# Side-chain chemistry at the interface of a minibinder and ribosomal protein uS8

A surface made of β-strands and their connecting loops poses a mixed chemical problem for a helical binder. At the site considered here, on the bacterial small ribosomal subunit protein uS8, lysines and arginines lie among exposed backbone groups, small hydroxyl side chains and nonpolar residues. Every polar group that a binder covers gives up some of its water, and the new contacts have to repay that cost.

Target sequence: MHYDLLAKIKNAQSARKESLVTRFSKSDFEVAKILAEAGYVKDVQKRVSGHKSFIEIKLSYRGKQPGLLGFRIISKPSRRLYEGYRNLRPVKQGYGLAVLSTPKGILSNKEARKAKVGGEYLAEVW

Starting sequence of the 65-residue minibinder: SLPDRVARRLWRERGNRFDSADEGRRFERFFDDLDPDLDADEAEEALLIFERFLAEYRRRKAAAQ

Co-folded model of the target and the binder:
Amino acid sequence: MHYDLLAKIKNAQSARKESLVTRFSKSDFEVAKILAEAGYVKDVQKRVSGHKSFIEIKLSYRGKQPGLLGFRIISKPSRRLYEGYRNLRPVKQGYGLAVLSTPKGILSNKEARKAKVGGEYLAEVW
Amino acid sequence: SLPDRVARRLWRERGNRFDSADEGRRFERFFDDLDPDLDADEAEEALLIFERFLAEYRRRKAAAQ
């Protein structure tokens, strides 16, 4: 799910594509919106066609540098990892962000701290 | 990629034509940007998305003339 999405974005950037059109899921769409808000991608929209929906992600580049430099998957089906909001630490010394699944939805570490909720620690991106 | 090949085949089979070189470039870009992991059914639905984009592009161009 989310780890497929992050890998697909990185692969599309490596191919220097302007966008990526991939299958829709609500969780993937929420993760992608966090990435867009933080500037890792340029824009994210849901596209509907007949019985299927897609996510269109417009990729971001700063010259030759891709918008998404790297990511690390934290929680996995084989080992789910949860973290309280008080225990959230800066990602890459503040230059990255973490993505969590919380009772209030998919949130960044900054949003989770503000909302005072913990959750499943999905991934870190930078 | 599989979804790119499927979409190109369906485009031709449906008898679609481009009105300009610019429309051809828009087609190439759209299908280059498809997730290579999409299956054939998903590629067909993505072609329908492009067809709607193309219809809108043509309407806007006609309105500007």

All structures and outcomes described here are computed by a structure prediction model rather than measured, and real binding may differ. Each design is made from, and compared with, the best one so far, called the reference. A change is carried forward only if its design ranks higher.

## Helices 2 and 3 against the target strands

E45L, in helix 3 of the binder, is predicted to destabilize the complex severely. The original glutamate hydrogen-bonds to target S49 and lies against target K52 and F54. Leucine offers a nonpolar surface, but it can neither accept a side-chain hydrogen bond nor complement the lysine's charge. These losses are a plausible cause, although the variant has no reliable bound arrangement to inspect. The reference keeps E45.

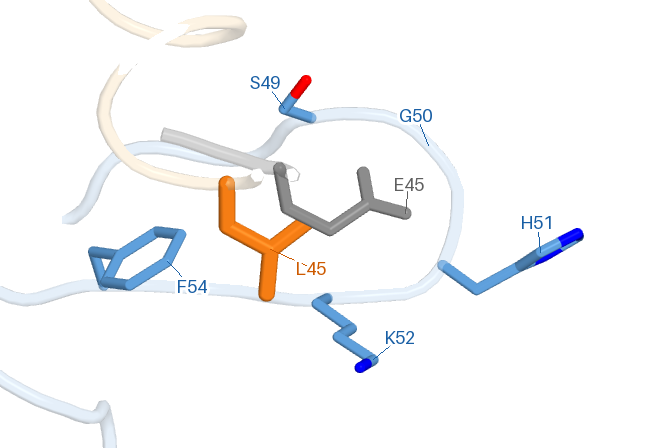
E45L beside target S49, K52 and F54, with the old side chain in gray, the new one in orange and target residues in blue. Dashes in these pictures mark polar contacts in a single prediction; only those that persist from model to model count as bonds in the text.

D33S, in helix 2, is predicted to boost binding greatly, and this design becomes the reference. The aspartate hydrogen-bonds to target S19, while its backbone bonds to the backbone of target V21. Serine gives up the bond to S19 but still rests against that residue and preserves the backbone link. A small, neutral group may be easier to accommodate so close to the strand than a carboxylate, which is costly to strip of water.

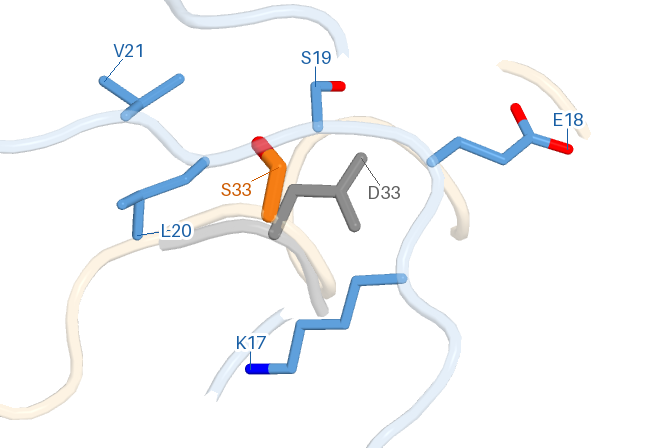
D33S with target S19, L20 and V21.

With F53D in helix 3, the design ranks higher and takes over as the reference. The phenylalanine lies against target R47, whereas the aspartate forms a salt bridge with it. Arginine can partner either an aromatic ring or a carboxylate, and here the charge pair appears to be the better match.

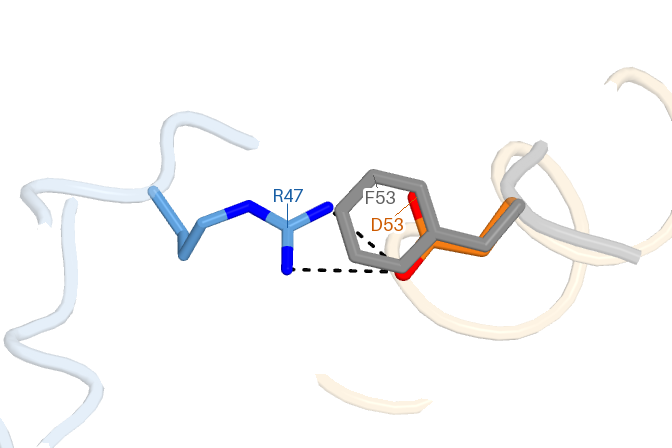
F53D next to target R47.

L48N, also in helix 3, is predicted to be helpful and is carried forward along with D33S and F53D. Leucine and asparagine each only graze target S49, so the contacts do not explain the gain. An amide may simply suit a position at the margin of the interface better than a hydrocarbon does.

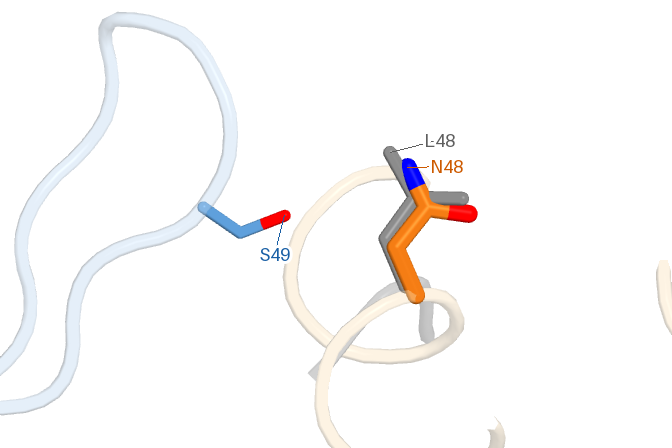
L48N near target S49.

The neighbouring change I49K ranks far lower and is not kept. In the reference, the isoleucine sits among target R47, S49 and F54, presenting a nonpolar surface to the aromatic ring. The lysine variant cannot be placed on the target with confidence. A likely reason is that it would bring a positive charge into a partly covered position beside an arginine.

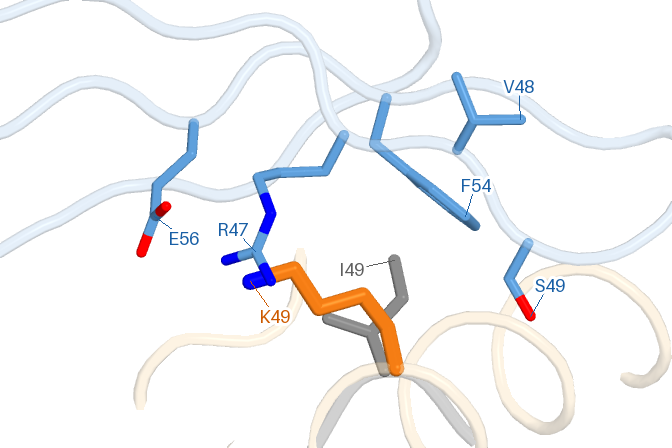
I49K laid onto the reference pose, with target R47, S49 and F54.

Back in helix 2, S33M is predicted to impair binding, so serine stays. Methionine retains the contact with target S19 and the backbone bond to target V21, and it also leans on V21. Meanwhile, binder R29 stops resting against target E18. The longer side chain may gain its contact at the price of unsettling the helix nearby.

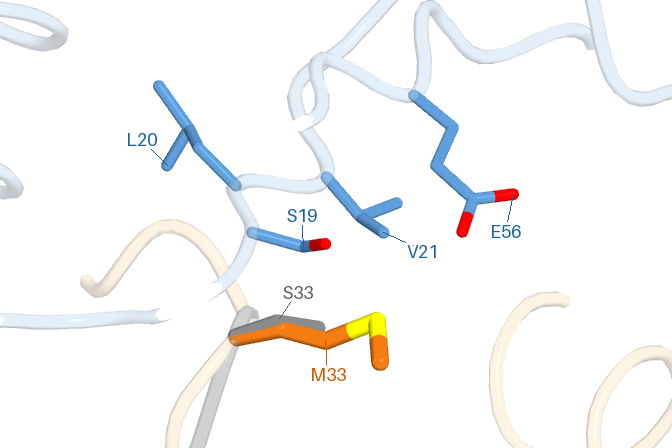
S33M alongside target S19, L20, V21 and E56.

## The face of helix 3 around target F54

The charge reversal E42K is predicted to diminish binding sharply and is set aside. The binder's glutamate forms a salt bridge with target R23 and touches target K52 and F54. Lysine still reaches R23 and F54, but its positive charge now lies close to both R23 and K52, and the backbone hydrogen bond between binder D37 and target R23 disappears. Trading attraction for repulsion probably accounts for the result.

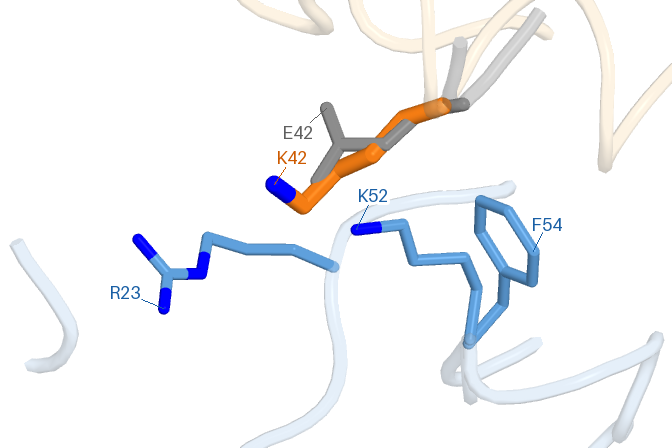
E42K among target R23, K52 and F54.

I49L is predicted to be harmless, though it brings no gain and the reference retains isoleucine. Leucine meets the same target residues, R47, S49 and F54. The position seems to tolerate different branching when the side chain remains aliphatic and of the same size.

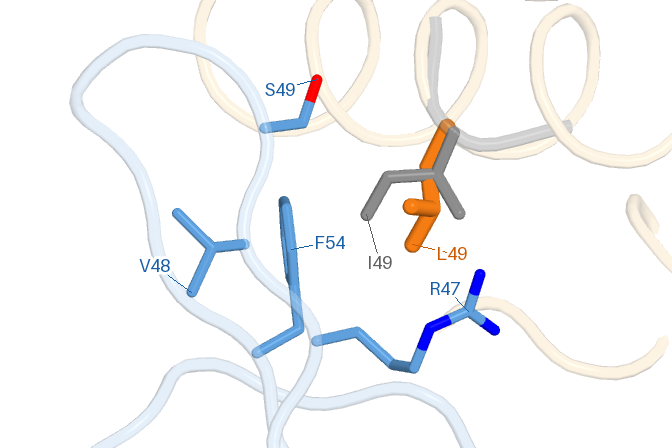
I49L with target R47, V48, S49 and F54.

At the same position, I49H is predicted to be very harmful and is dropped. Histidine stays against target R47 and S49 but loses target F54. Binder R52 gains a hydrogen bond to target S49 and no longer sits near the like charge of R47, yet binder D53 loses its salt bridge to that arginine, and binder D32 ceases to lean on target K17. Taken together, isoleucine, leucine, lysine and histidine suggest that an aliphatic contact with target F54 helps to seat helix 3.

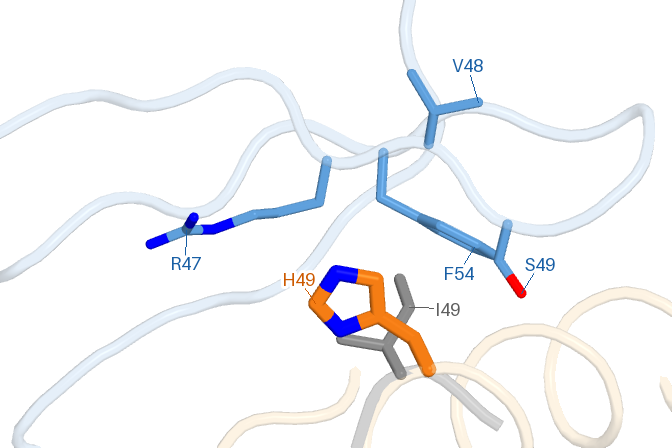
I49H with target R47, V48, S49 and F54.

## The periphery, the end of helix 2 and the following loop

D4Q in helix 1 and N16G in a loop, made together, are predicted to stabilize the complex, and both enter the reference. Neither position has a lasting contact with the target before or after. Elsewhere, binder D32 and L34 no longer lie against target K17 and V21, respectively, and the backbone hydrogen bond between binder E45 and target S49 is lost, so the contacts leave the improvement unexplained. An effect on the binder's own fold is possible, since glycine permits unusual loop geometry, but neither change can be credited alone.

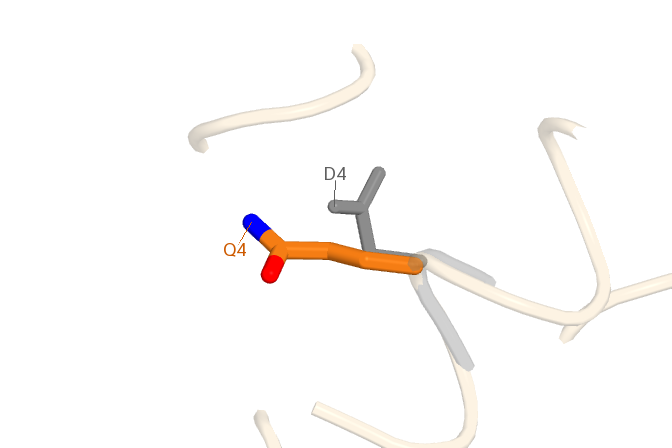
D4Q, with no target residue close enough to be drawn.

S33A ranks about level with the reference, which therefore keeps serine. Alanine maintains the contact with target S19 and the backbone bond to target V21, and it also touches target L20. The serine hydroxyl thus appears dispensable, which supports the idea that a small, neutral side chain is what suits this position.

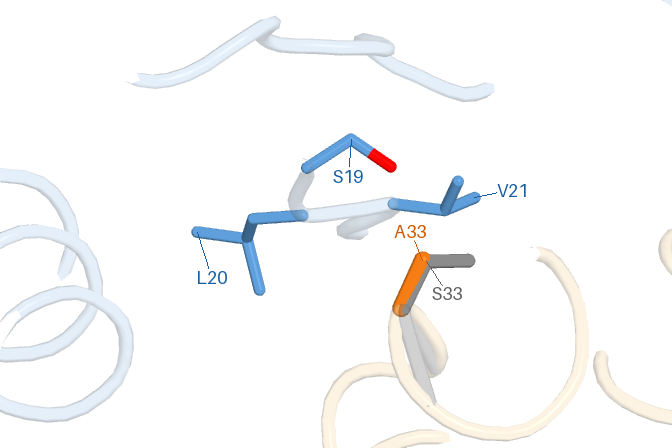
S33A beside target S19, L20 and V21.

In the loop between helices 2 and 3, D35R is predicted to impair binding severely and is not adopted. The aspartate fits against target K8 and T22, forming a salt bridge with the lysine and a hydrogen bond with the threonine, while its backbone bonds to that of target V21. No dependable pose emerges with arginine. Its length and positive charge would presumably disrupt this compact polar network.

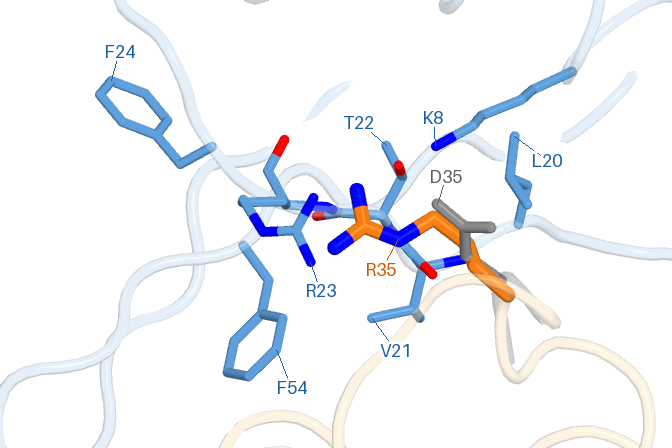
D35R laid onto the reference pose, with target K8, V21, T22 and R23.

Further along the loop, L38D ranks far lower, and leucine remains. The leucine nestles against target T22, R23 and F54, whereas the placement of the aspartate variant is uncertain. Although an acid might seem a natural partner for target R23, this position probably needs a nonpolar group to cover the aromatic ring and the arginine's hydrocarbon stem.

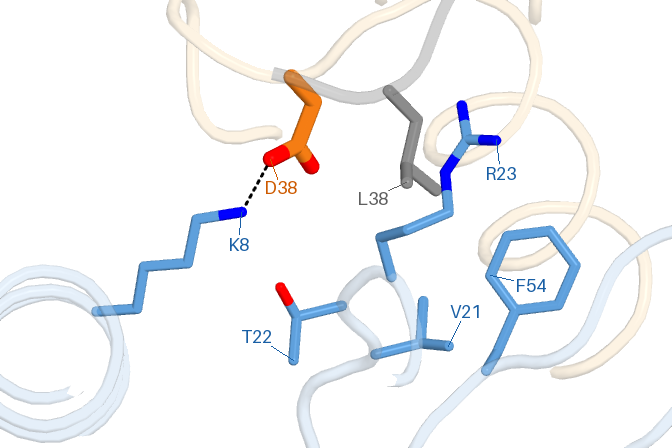
L38D with target T22, R23 and F54.

## Helix 2 along target K17 to V21

R29K is predicted to leave binding essentially unchanged, and arginine stays in the reference. Both side chains lie against target E18 and form a salt bridge with it. The particular shape of the guanidinium group seems to add little over a simple amine.

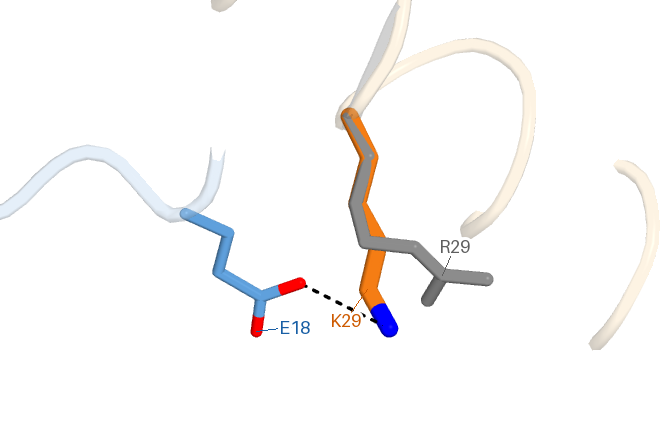
R29K next to target E18.

For S33I, the prediction is a strongly destabilized complex, and serine is retained. Isoleucine preserves the contact with target S19 and the backbone bond to target V21, and adds packing against V21. Binder L34 regains its contact with target V21, and binder E45 its backbone hydrogen bond with target S49, but binder R29 no longer rests on target E18, just as with methionine. Isoleucine branches close to the backbone, so its bulk may be harder to turn aside than that of a flexible methionine.

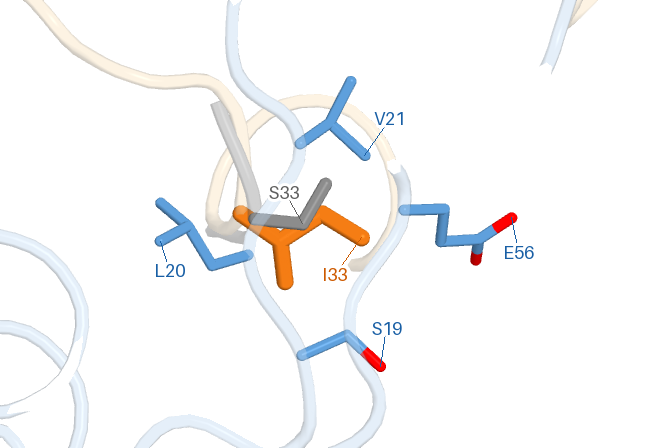
S33I alongside target S19, L20, V21 and E56.

Lengthening the adjacent acid through D32E is predicted to be neutral, leaving the reference as it is. The backbone hydrogen bond with target K17 persists. Binder D37 stops packing against target K8, at no evident cost.

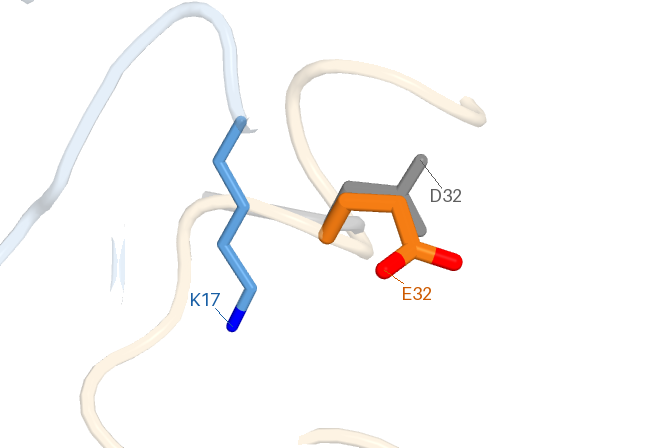
D32E near target K17.

D32K, which reverses the charge there, ranks about the same as the reference and is not carried forward. The backbone hydrogen bond with target K17 again survives. Since aspartate, glutamate and lysine fare alike, this position seems to contribute mainly through its backbone.

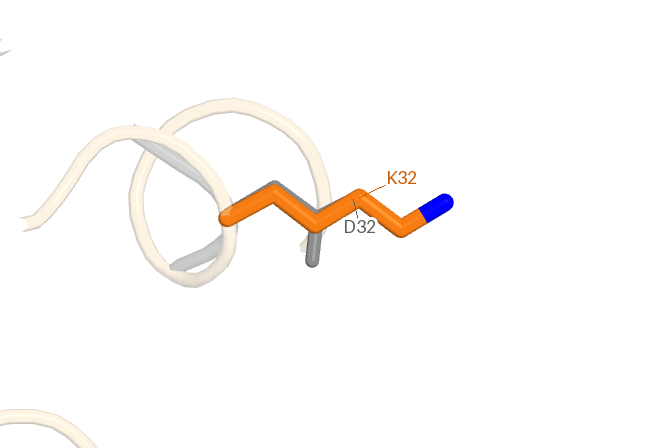
D32K, with no target residue near enough to be drawn.

Combining R29Y with S33L is predicted to diminish binding greatly, and neither change is kept. In the reference, binder R29 pairs with target E18 and binder S33 sits against target S19, but the variant yields no trustworthy arrangement for comparison. Tyrosine removes the positive charge, while leucine adds bulk where methionine and isoleucine both rank lower. Either change, or both, could be responsible.

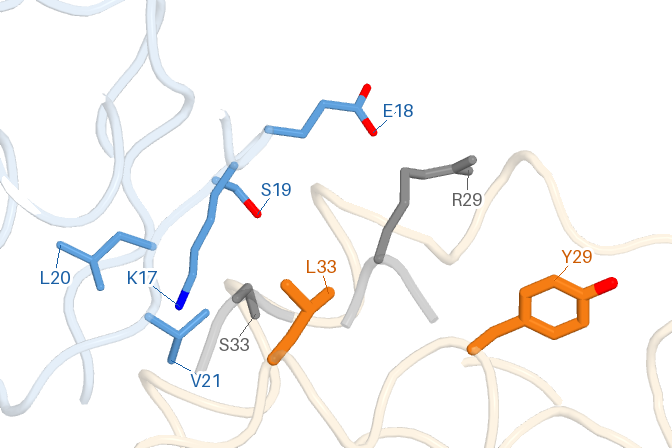
R29Y and S33L laid onto the reference pose, with target E18, S19, L20 and V21.

## The interface as a whole

The best design carries D4Q, N16G, D33S, L48N and F53D. It ranks far higher than the starting design, and its interface is predicted with confidence.

Its sequence: SLPQRVARRLWRERGGRFDSADEGRRFERFFDSLDPDLDADEAEEALNIFERDLAEYRRRKAAAQ

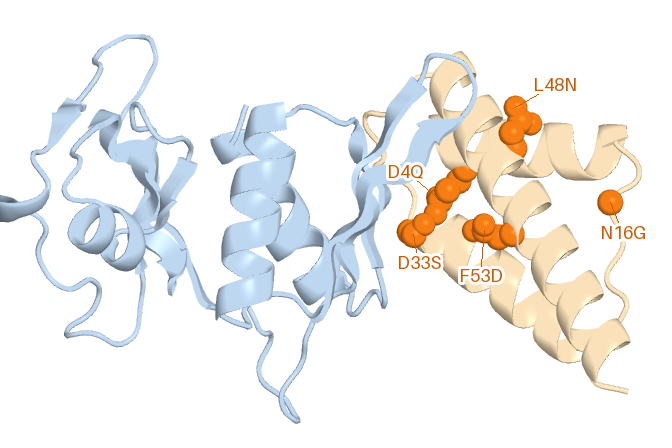
The whole final complex, with the target in pale blue, the binder in pale orange and the side chains that differ from the start as orange spheres.

The predictions favor a binder that covers target F54 with aliphatic side chains and meets the surrounding basic residues with acids. Leucine at binder position 38 and isoleucine or leucine at 49 supply the nonpolar centre, joined by binder A46. Around it, binder D35 and D37 pair with target K8, binder E42 with target R23, and binder D53 with target R47, while binder E45 hydrogen-bonds to target S49 beside target K52.

Along helix 2, the favored residue at binder position 33 is serine or alanine, where the backbone bonds to target V21. Arginine or lysine at binder position 29 can pair with target E18, and position 32 tolerates either charge. Asparagine at binder position 48 and the combination of Q4 and G16 are also favored, for reasons the contacts do not reveal.

The predictions argue against positive charge at binder positions 35 and 42, leucine in place of the acid at 45, charged or polar groups at 38 and 49, and an acidic or bulky side chain at 33. They favor acids where a charged or polar partner is within reach, hydrocarbon over the target's aromatic ring, and a small side chain where the two backbones meet.